# Reading a nanobody interface with a LysR-family regulator

The target is a predicted lactate-responsive regulator of the LysR family from Gammaproteobacteria, possibly a single domain of it.

Target sequence: MGKADDMVLFVQVVDEGSFSRVAEKLSLTNSVVSKRIARLEESLNAQLLYRTTRKLSLTDAGRTLYNKAKIAKFAFQEAENAVTGYGEDMKGNIRITMPAVSANLILSESIAEFCKQHPEISVDLQITNRLLI

Starting nanobody, numbered sequentially along the chain: QVQLQESGGGLVQAGGSLRLSCAASGNTSNILLMGWYRQAPGKEREFVAGIDDDGDTYYADSVKGRFTISRDNAKNTVYLQMNSLKPEDTAVYYCAVLQRPSPFSFLLKPYWGQGTQVTVSS

This is the structural model for those sequences.
């Protein structure tokens, strides 16, 4: 159900450095943004952000998730670019490498929907168990 | 791209009720929130009510207790029941969705309807 959306929102908050700036850009209230981040934290059983009023501060888990989400973001962009590359009939095999299974379940819905939209593309999903999130 | 079709606006006397509807079609995948915003003449657009993908609801303080948002997931439609309307509720009401444009996008974007006029006479 929208866990990938929560992670995307988290990445945007970290990139902007401010709950308020993201809420303004998306025409949301701060309470909506904060609630969705808290939902992500609950699903991961880990605090990702310190709740201060001055500056956004990442916990160690938050920095780890952010770095791994950025890797997934670049892999996803590459997958979409490959689809729009040479011709609409191109078949392809795209490898997506992700951190540990529990964190990666957040993105599984995104991969499934991509595969439905692009049945000619094979996605090779590799999940690493290195000391990551 | 998502398409939003609003209906239910109109003229009503103070104390009356209206029900707005917003149907989403086209790309309805990855919608995080559907909701209503309003803009009175000379004022900034403001949040009114929203419902997220878990079914949790949000209300601006100015409408809490008078307005109720609900969703029919089978029709991708949200409703705003507006009771005890006041002249200060007069505005153009916009339906909005917040969604990712594609399953791999790391960008949430708001998409807006055309708006429906609600006018509350004293």
């Amino acid at each position: 159900m929208g866990k990938a959306d929560d992670m995307v929102l988290f990445v945007q908050v970290v990139d902007e450095g401010s709950f308020s700036r993201v809420a303004e850009k998306l025409s949301l209230t701060n309470s909506v943004v904060s609630k969705r981040i808290a939902r992500l934290e609950e699903s991961l059983n880990a605090q990702l952000l310190y709740r201060t009023t001055r500056k956004l501060s990442l916990t160690d888990a938050g920095r780890t998730l952010y770095n791994k989400a950025k890797i997934a973001k670049f892999a996803f962009q590459e997958a979409e670019n490959a689809v729009t590359g040479y011709g609409e009939d191109m078949k392809g095999n795209i490898r997506i490498t992700m951190p540990a299974v529990s964190a990666n379940l957040i993105l599984s819905e995104s991969i499934a929907e991509f595969c439905k939209q692009h049945p000619e593309i094979s996605v090779d999903l590799q999940i690493t168990n290195r000391l990551l999130i | 791209q998502v398409q939003l079709q609003e209906s239910g606006g109109g003229l009503v006397q103070a104390g009356g009720s209206l029900r707005l509807s917003c149907a989403a079609s086209g790309n309805t995948s990855n919608i995080l929130l559907m909701g209503w915003y309003r803009q009175a003449p000379g004022k900034e657009r403001e949040f009114v009510a929203g419902i997220d993908d878990d079914g949790d609801t949000y209300y601006a303080d100015s409408v809490k207790g008078r307005f109720t948002i609900s969703r029919d997931n089978a029709k991708n439609t949200v409703y705003l029941q507006m009771n005890s309307l006041k002249p200060e509720d007069t505005a153009v009401y916009y339906c909005a969705v917040l969604q990712r444009p594609s399953p791999f996008s790391f960008l949430l974007k708001p998409y807006w309807g055309q708006g429906t006029q609600v006018t509350v006479s004293s």

All structures and binding outcomes described here come from computation, not measurement.

## CDR3 and CDR1 against helices and a loop

Step 1. What does Arg100→Tyr do in the nanobody's CDR3?

Prediction: The variant scores below its parent, the best design so far, which here is the starting sequence. Arg100 forms a salt bridge with the target's Asp5 and rests against Val8. Tyrosine cannot supply that positive charge, a likely reason why the variant has no reliable modelled placement.

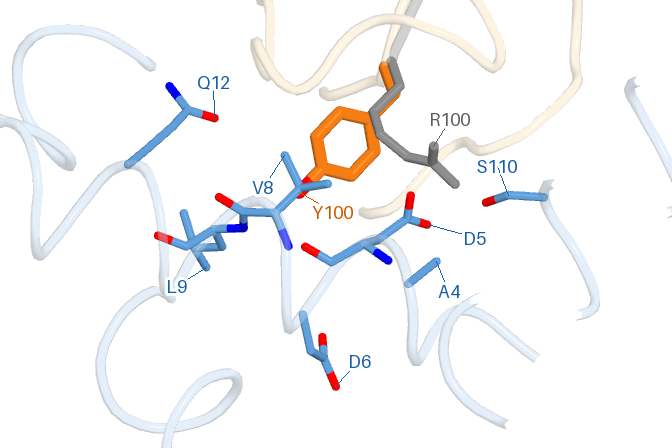
Arg100→Tyr laid onto the parent's pose near Asp5 and Val8, with the old side chain gray, the new one orange and target residues blue. Only one of the repeated predictions is pictured each time, with dashes for its possible hydrogen bonds; only those that persist from model to model count as bonds in the text.

Step 2. How does Pro103→Arg, further along CDR3, fare?

Prediction: Predicted binding is weaker. Pro103 lies against the target's helical Ser110, Glu113, Phe114 and Gln117, and its backbone hydrogen-bonds to Ser110. Arginine might seem a partner for Glu113, but its position cannot be modelled with confidence. Proline's compact, rigid ring may help shape the loop.

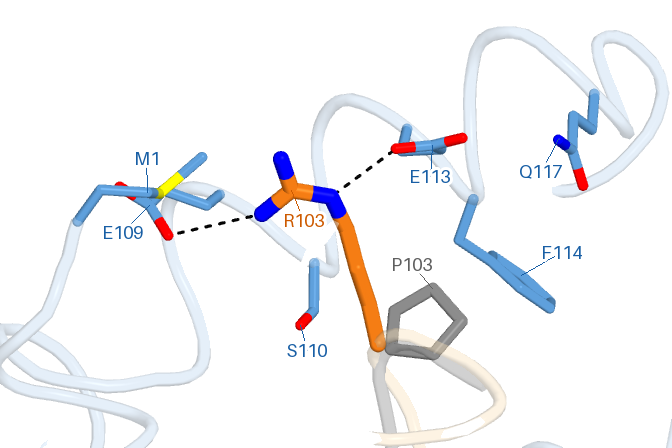
Pro103→Arg beside the target's Ser110, Glu113, Phe114 and Gln117.

Step 3. What follows from Leu33→Val in CDR1?

Prediction: This scores below the parent, so the starting design stays. Leu33 only grazes the target's Leu28, yet the shorter valine leaves the complex uncertain. So faint a contact does not explain the result.

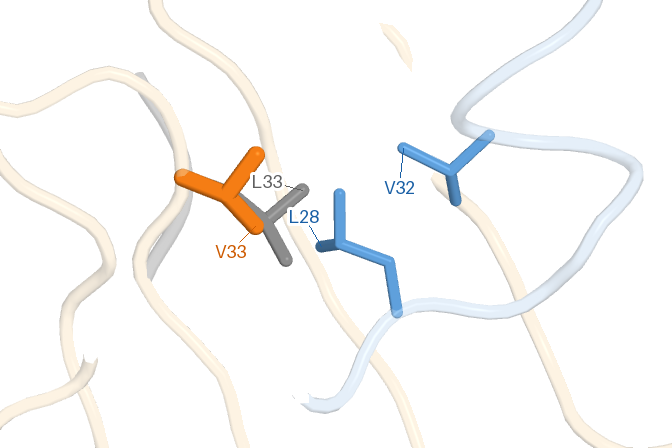
Leu33→Val near the target's Leu28 and Val32.

Step 4. What happens with Leu98→Trp in CDR3?

Prediction: Predicted binding is stronger, and Trp98 is carried forward. Leucine touches the target's Leu26 and Leu28, where a helix gives way to a loop. Tryptophan lies against Ser27 and Leu28 and hydrogen-bonds to the Leu26 backbone. A broad ring with a hydrogen-bond donor seems to suit this spot, although the binder's Phe106 loses contact with the target's Ala72, and its Leu108 with Val8.

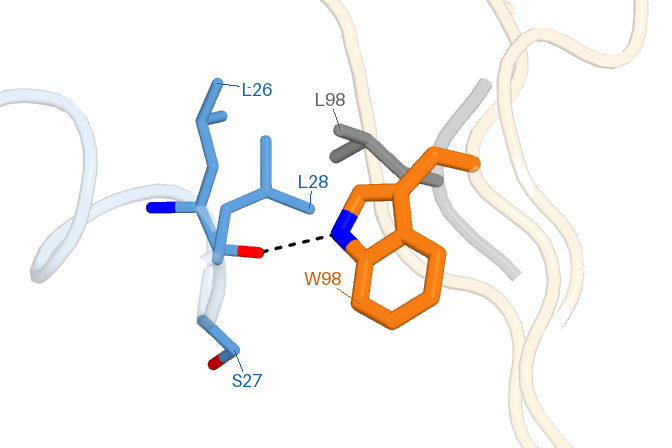
Leu98→Trp against the target's Leu26, Ser27 and Leu28.

Step 5. How does the CDR3 pair Pro103→Ile/Phe104→Leu compare?

Prediction: It scores far below the parent. Pro103 sits at the target's Ser110, while Phe104 nestles among Phe76, Glu80, Ile96, Ser110, Ile111 and Phe114. Both replacements are hydrophobic, but no dependable arrangement emerges, and this step cannot separate their effects.

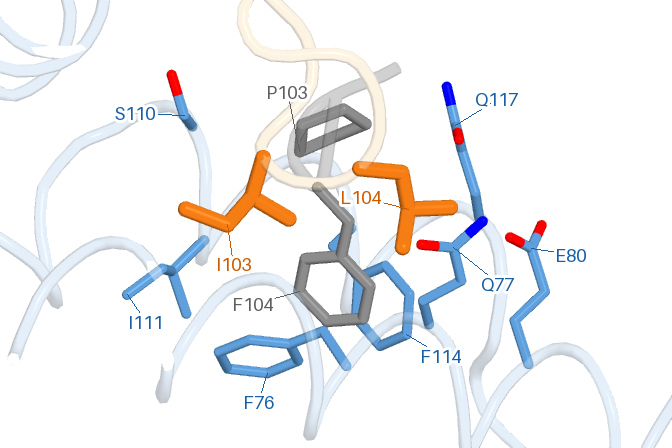
Pro103→Ile/Phe104→Leu among the target's Phe76, Glu80, Ser110, Ile111 and Phe114.

Step 6. What about a different aromatic ring, Trp98→Tyr?

Prediction: Predicted binding is weaker, so tryptophan stays. Tyrosine keeps the hydrogen bond to the target's Leu26 backbone, adds another to the Ser27 backbone, and touches Leu26 and Leu28. These contacts do not account for the drop. Perhaps tryptophan's larger surface matters more than extra hydrogen bonding.

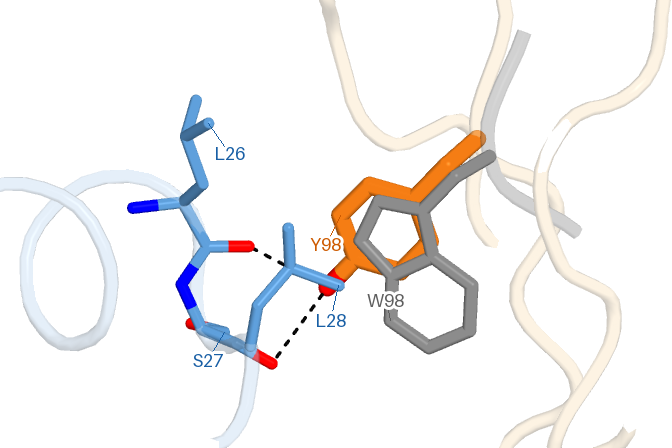
Trp98→Tyr beside the target's Leu26, Ser27 and Leu28.

## CDR3 from Arg100 to Pro103

Step 7. What does Pro103→Leu do on its own?

Prediction: The variant scores far below the parent. Proline's fit against the target's Ser110, Glu113, Phe114 and Gln117 gives way to an unresolved binding mode. Leucine is also nonpolar, but it is bulkier and leaves the backbone freer, which may unsettle the loop.

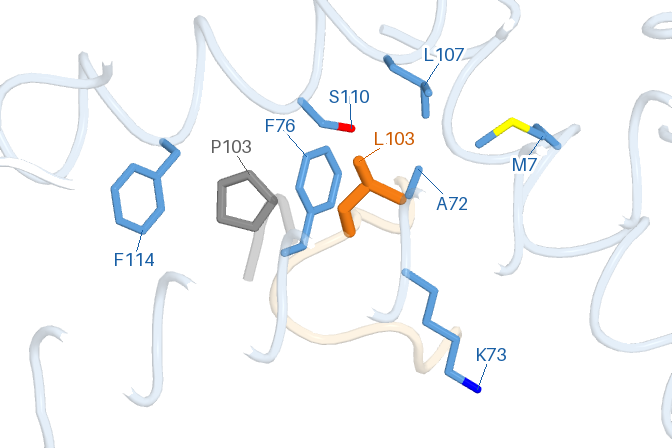
Pro103→Leu laid onto the parent's pose, with the target's Phe76, Leu107, Ser110 and Phe114.

Step 8. Where do smaller side chains, Ser102→Ala/Pro103→Ala, lead?

Prediction: Predicted binding is much weaker, with no trustworthy structure. In this parent Ser102 just brushes the target's Glu80, while Pro103 holds its place at Ser110. The pair removes both a hydroxyl and a ring constraint, and either could matter.

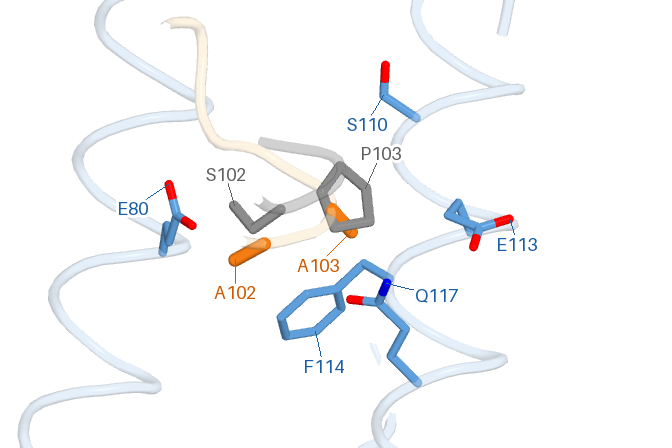
Ser102→Ala/Pro103→Ala near the target's Glu80, Ser110, Glu113 and Phe114.

Step 9. How does Arg100→Leu fare?

Prediction: It scores far below the parent, and its docking is uncertain. Leucine could in principle cover the target's Val8, but it cannot replace arginine's salt bridge to Asp5. Together with the tyrosine result, this suggests that the charge matters here.

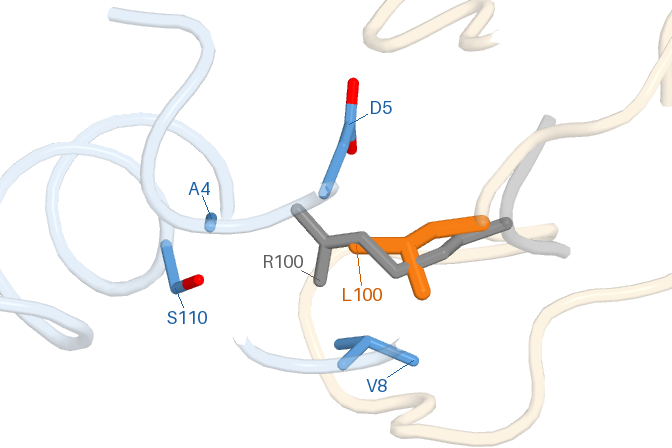
Arg100→Leu near the target's Ala4, Asp5, Val8 and Ser110.

## CDR1 and CDR3 along the target's helices

Step 10. What changes with Leu32→Tyr in CDR1?

Prediction: The variant scores above the parent, and Tyr32 is kept. Leucine lies against the target's Asp5 and Arg36. Tyrosine retains those contacts and also reaches Asp6, forming a hydrogen bond. A ring tipped with a hydroxyl plausibly suits these charged surroundings better. Elsewhere, the binder's Ser29 gains a hydrogen bond to the target's Gln117, Leu33 settles against Leu28, and Asp52 draws closer to Arg36.

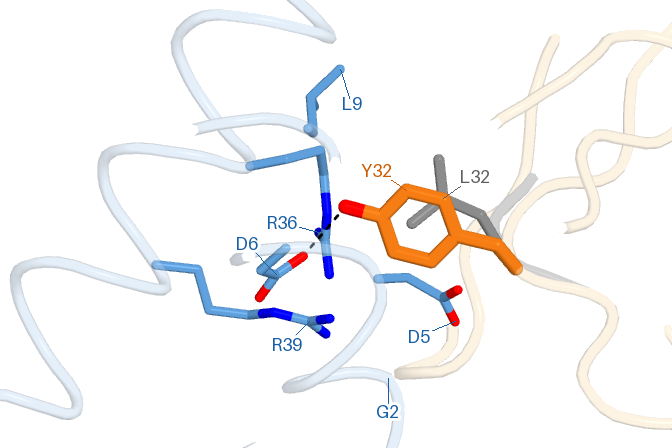
Leu32→Tyr beside the target's Asp5, Asp6 and Arg36.

Step 11. What is the effect of Ser102→Tyr/Phe104→Ala in CDR3?

Prediction: Predicted binding is far weaker, and the variant cannot be placed reliably. Ser102 now hydrogen-bonds to the target's Glu80, and Phe104 fills the largely hydrophobic site around Phe76, Ile111 and Phe114. Tyrosine may crowd the former, or alanine may leave the latter empty.

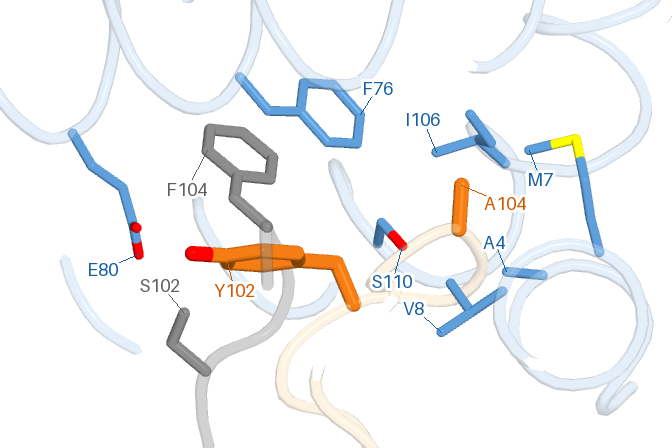
Ser102→Tyr/Phe104→Ala laid onto the parent's pose, near the target's Phe76, Glu80 and Ser110.

Step 12. How does Trp98→Leu/Pro103→Leu compare?

Prediction: It scores below the parent. Leu98 touches the target's Leu26 and Leu28 but lacks tryptophan's hydrogen bond. Leu103 keeps the backbone bond to Ser110 and contact with Glu113 and Phe114, but no longer lies against Ser110 or Gln117. Among other shifts, the binder's Tyr32 gains a hydrogen bond to the target's Arg36, while its Ser29 and Asn30 lose Glu113. Unlike in step 7, leucine at 103 yields a defined complex, so its effect seems to depend on the surrounding sequence.

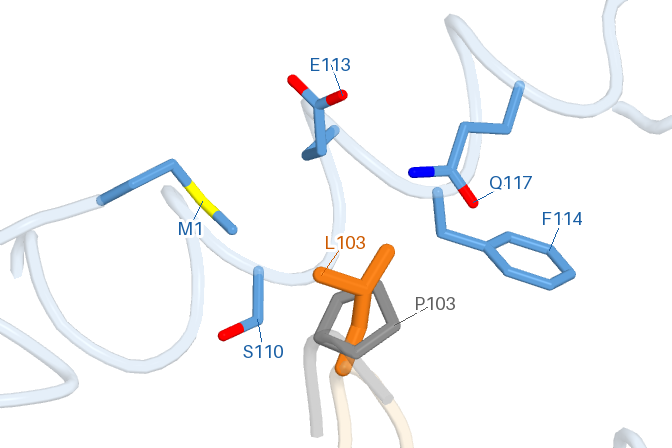
Pro103→Leu against the target's Ser110, Glu113, Phe114 and Gln117.

Step 13. What does Ser102→Leu do alone?

Prediction: Predicted binding is much weaker, and the model gives no firm placement. Leucine's side chain cannot reproduce serine's hydrogen bond to the target's Glu80. Putting nonpolar bulk beside that acid is a plausible cause.

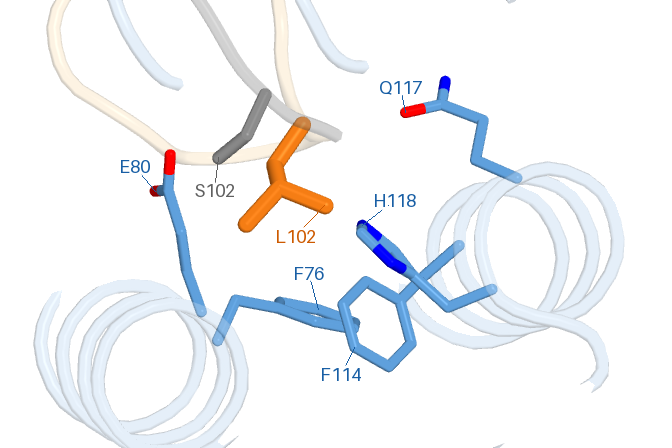
Ser102→Leu near the target's Phe76, Glu80 and Phe114.

Step 14. What comes of Ser29→Tyr/Phe104→Leu, spanning CDR1 and CDR3?

Prediction: The pair scores above the parent, and both substitutions are kept. Tyr29 rests against the target's Glu113 without serine's hydrogen bonds to Glu113 and Gln117. Leu104 retains Phe76, Glu80, Ile111 and Phe114 but gives up Ala79, Ile96 and Ser110. The binder's Asn30 trades its Glu113 contact for a hydrogen bond to Asp5, and its Asp56 gains a salt bridge to Lys35.

Those shifts may offset the losses, but neither substitution can be credited alone. Leucine is tolerated at 104 here, which hints that Pro103→Ile was the trouble in step 5.

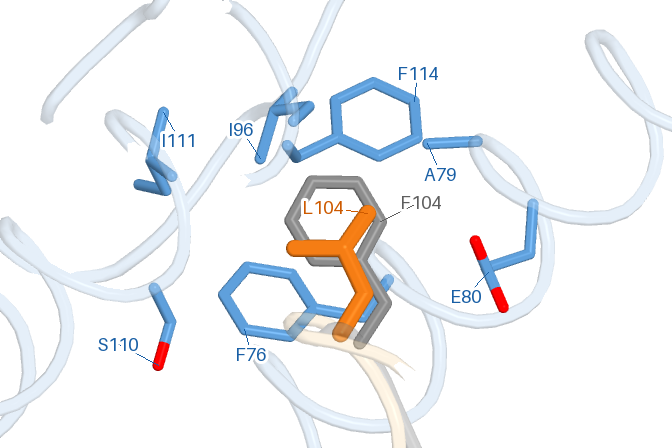
Phe104→Leu among the target's Phe76, Glu80, Ile111 and Phe114.

Step 15. How does Leu104→His/Leu107→Arg fare in CDR3?

Prediction: Predicted binding is far weaker, with no dependable complex. Leu104 sits against the target's Phe76, Glu80, Ile111 and Phe114, whereas the binder's Leu107 only skims Val8 and Gln12. Polar histidine may suit the hydrophobic site poorly, though the new arginine could also be responsible.

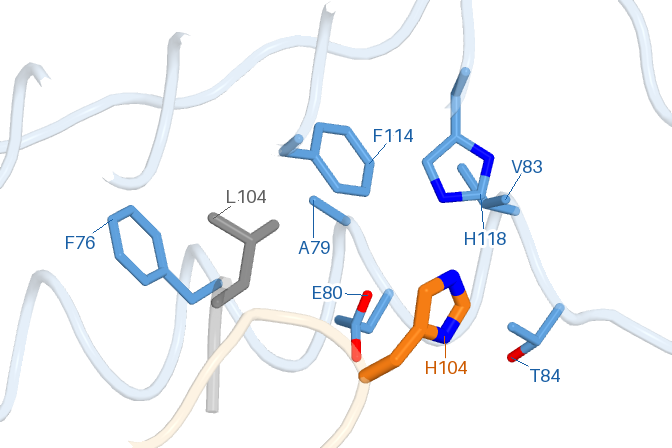
Leu104→His laid onto the parent's pose, near the target's Phe76, Glu80 and Phe114.

## The whole interface

The best design overall comes from step 14 and carries Ser29→Tyr/Leu32→Tyr/Leu98→Trp/Phe104→Leu. It scores far above the starting nanobody, and its predicted interface is moderately confident.

Final sequence: QVQLQESGGGLVQAGGSLRLSCAASGNTYNIYLMGWYRQAPGKEREFVAGIDDDGDTYYADSVKGRFTISRDNAKNTVYLQMNSLKPEDTAVYYCAVWQRPSPLSFLLKPYWGQGTQVTVSS

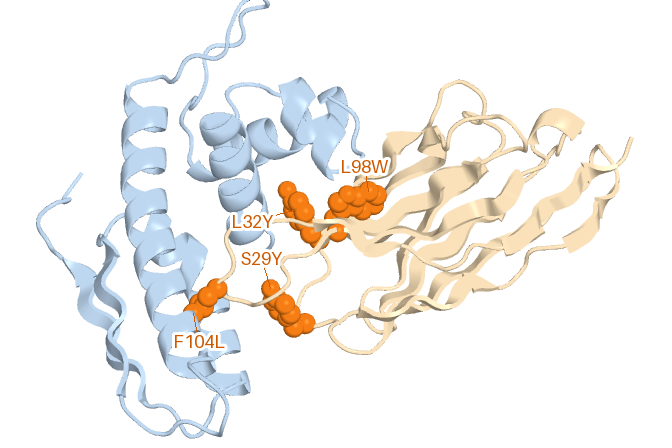
The final complex, with the target pale blue, the binder pale orange and the side chains that differ from the start as orange spheres.

What does this target want from a binder? In CDR3, the predictions favor tryptophan at 98 for the target's Leu26 and Leu28, arginine at 100 for Asp5, serine at 102 for Glu80, and proline at 103 against Ser110 and Phe114. Position 104 appears to need a sizeable hydrophobic side chain, leucine or phenylalanine, among Phe76, Ile111 and Phe114. In CDR1, they favor tyrosine at 32 beside the target's Asp5, Asp6 and Arg36, and leucine at 33. Tyrosine at 29 is supported only together with Leu104.

Other modelled contacts are never varied, so their importance is untested. The binder's Phe106 lies against the target's Met7, Val8 and Phe76, and its CDR2 aspartates at 52, 53, 54 and 56 pair with the basic patch of Lys35, Arg36 and Arg39.

The predictions argue against removing the charge at 100, putting bulk at 102, replacing Pro103, or shrinking the side chains at 33 and 98. Alanine and histidine at 104 also look unpromising, though each is seen only alongside another substitution.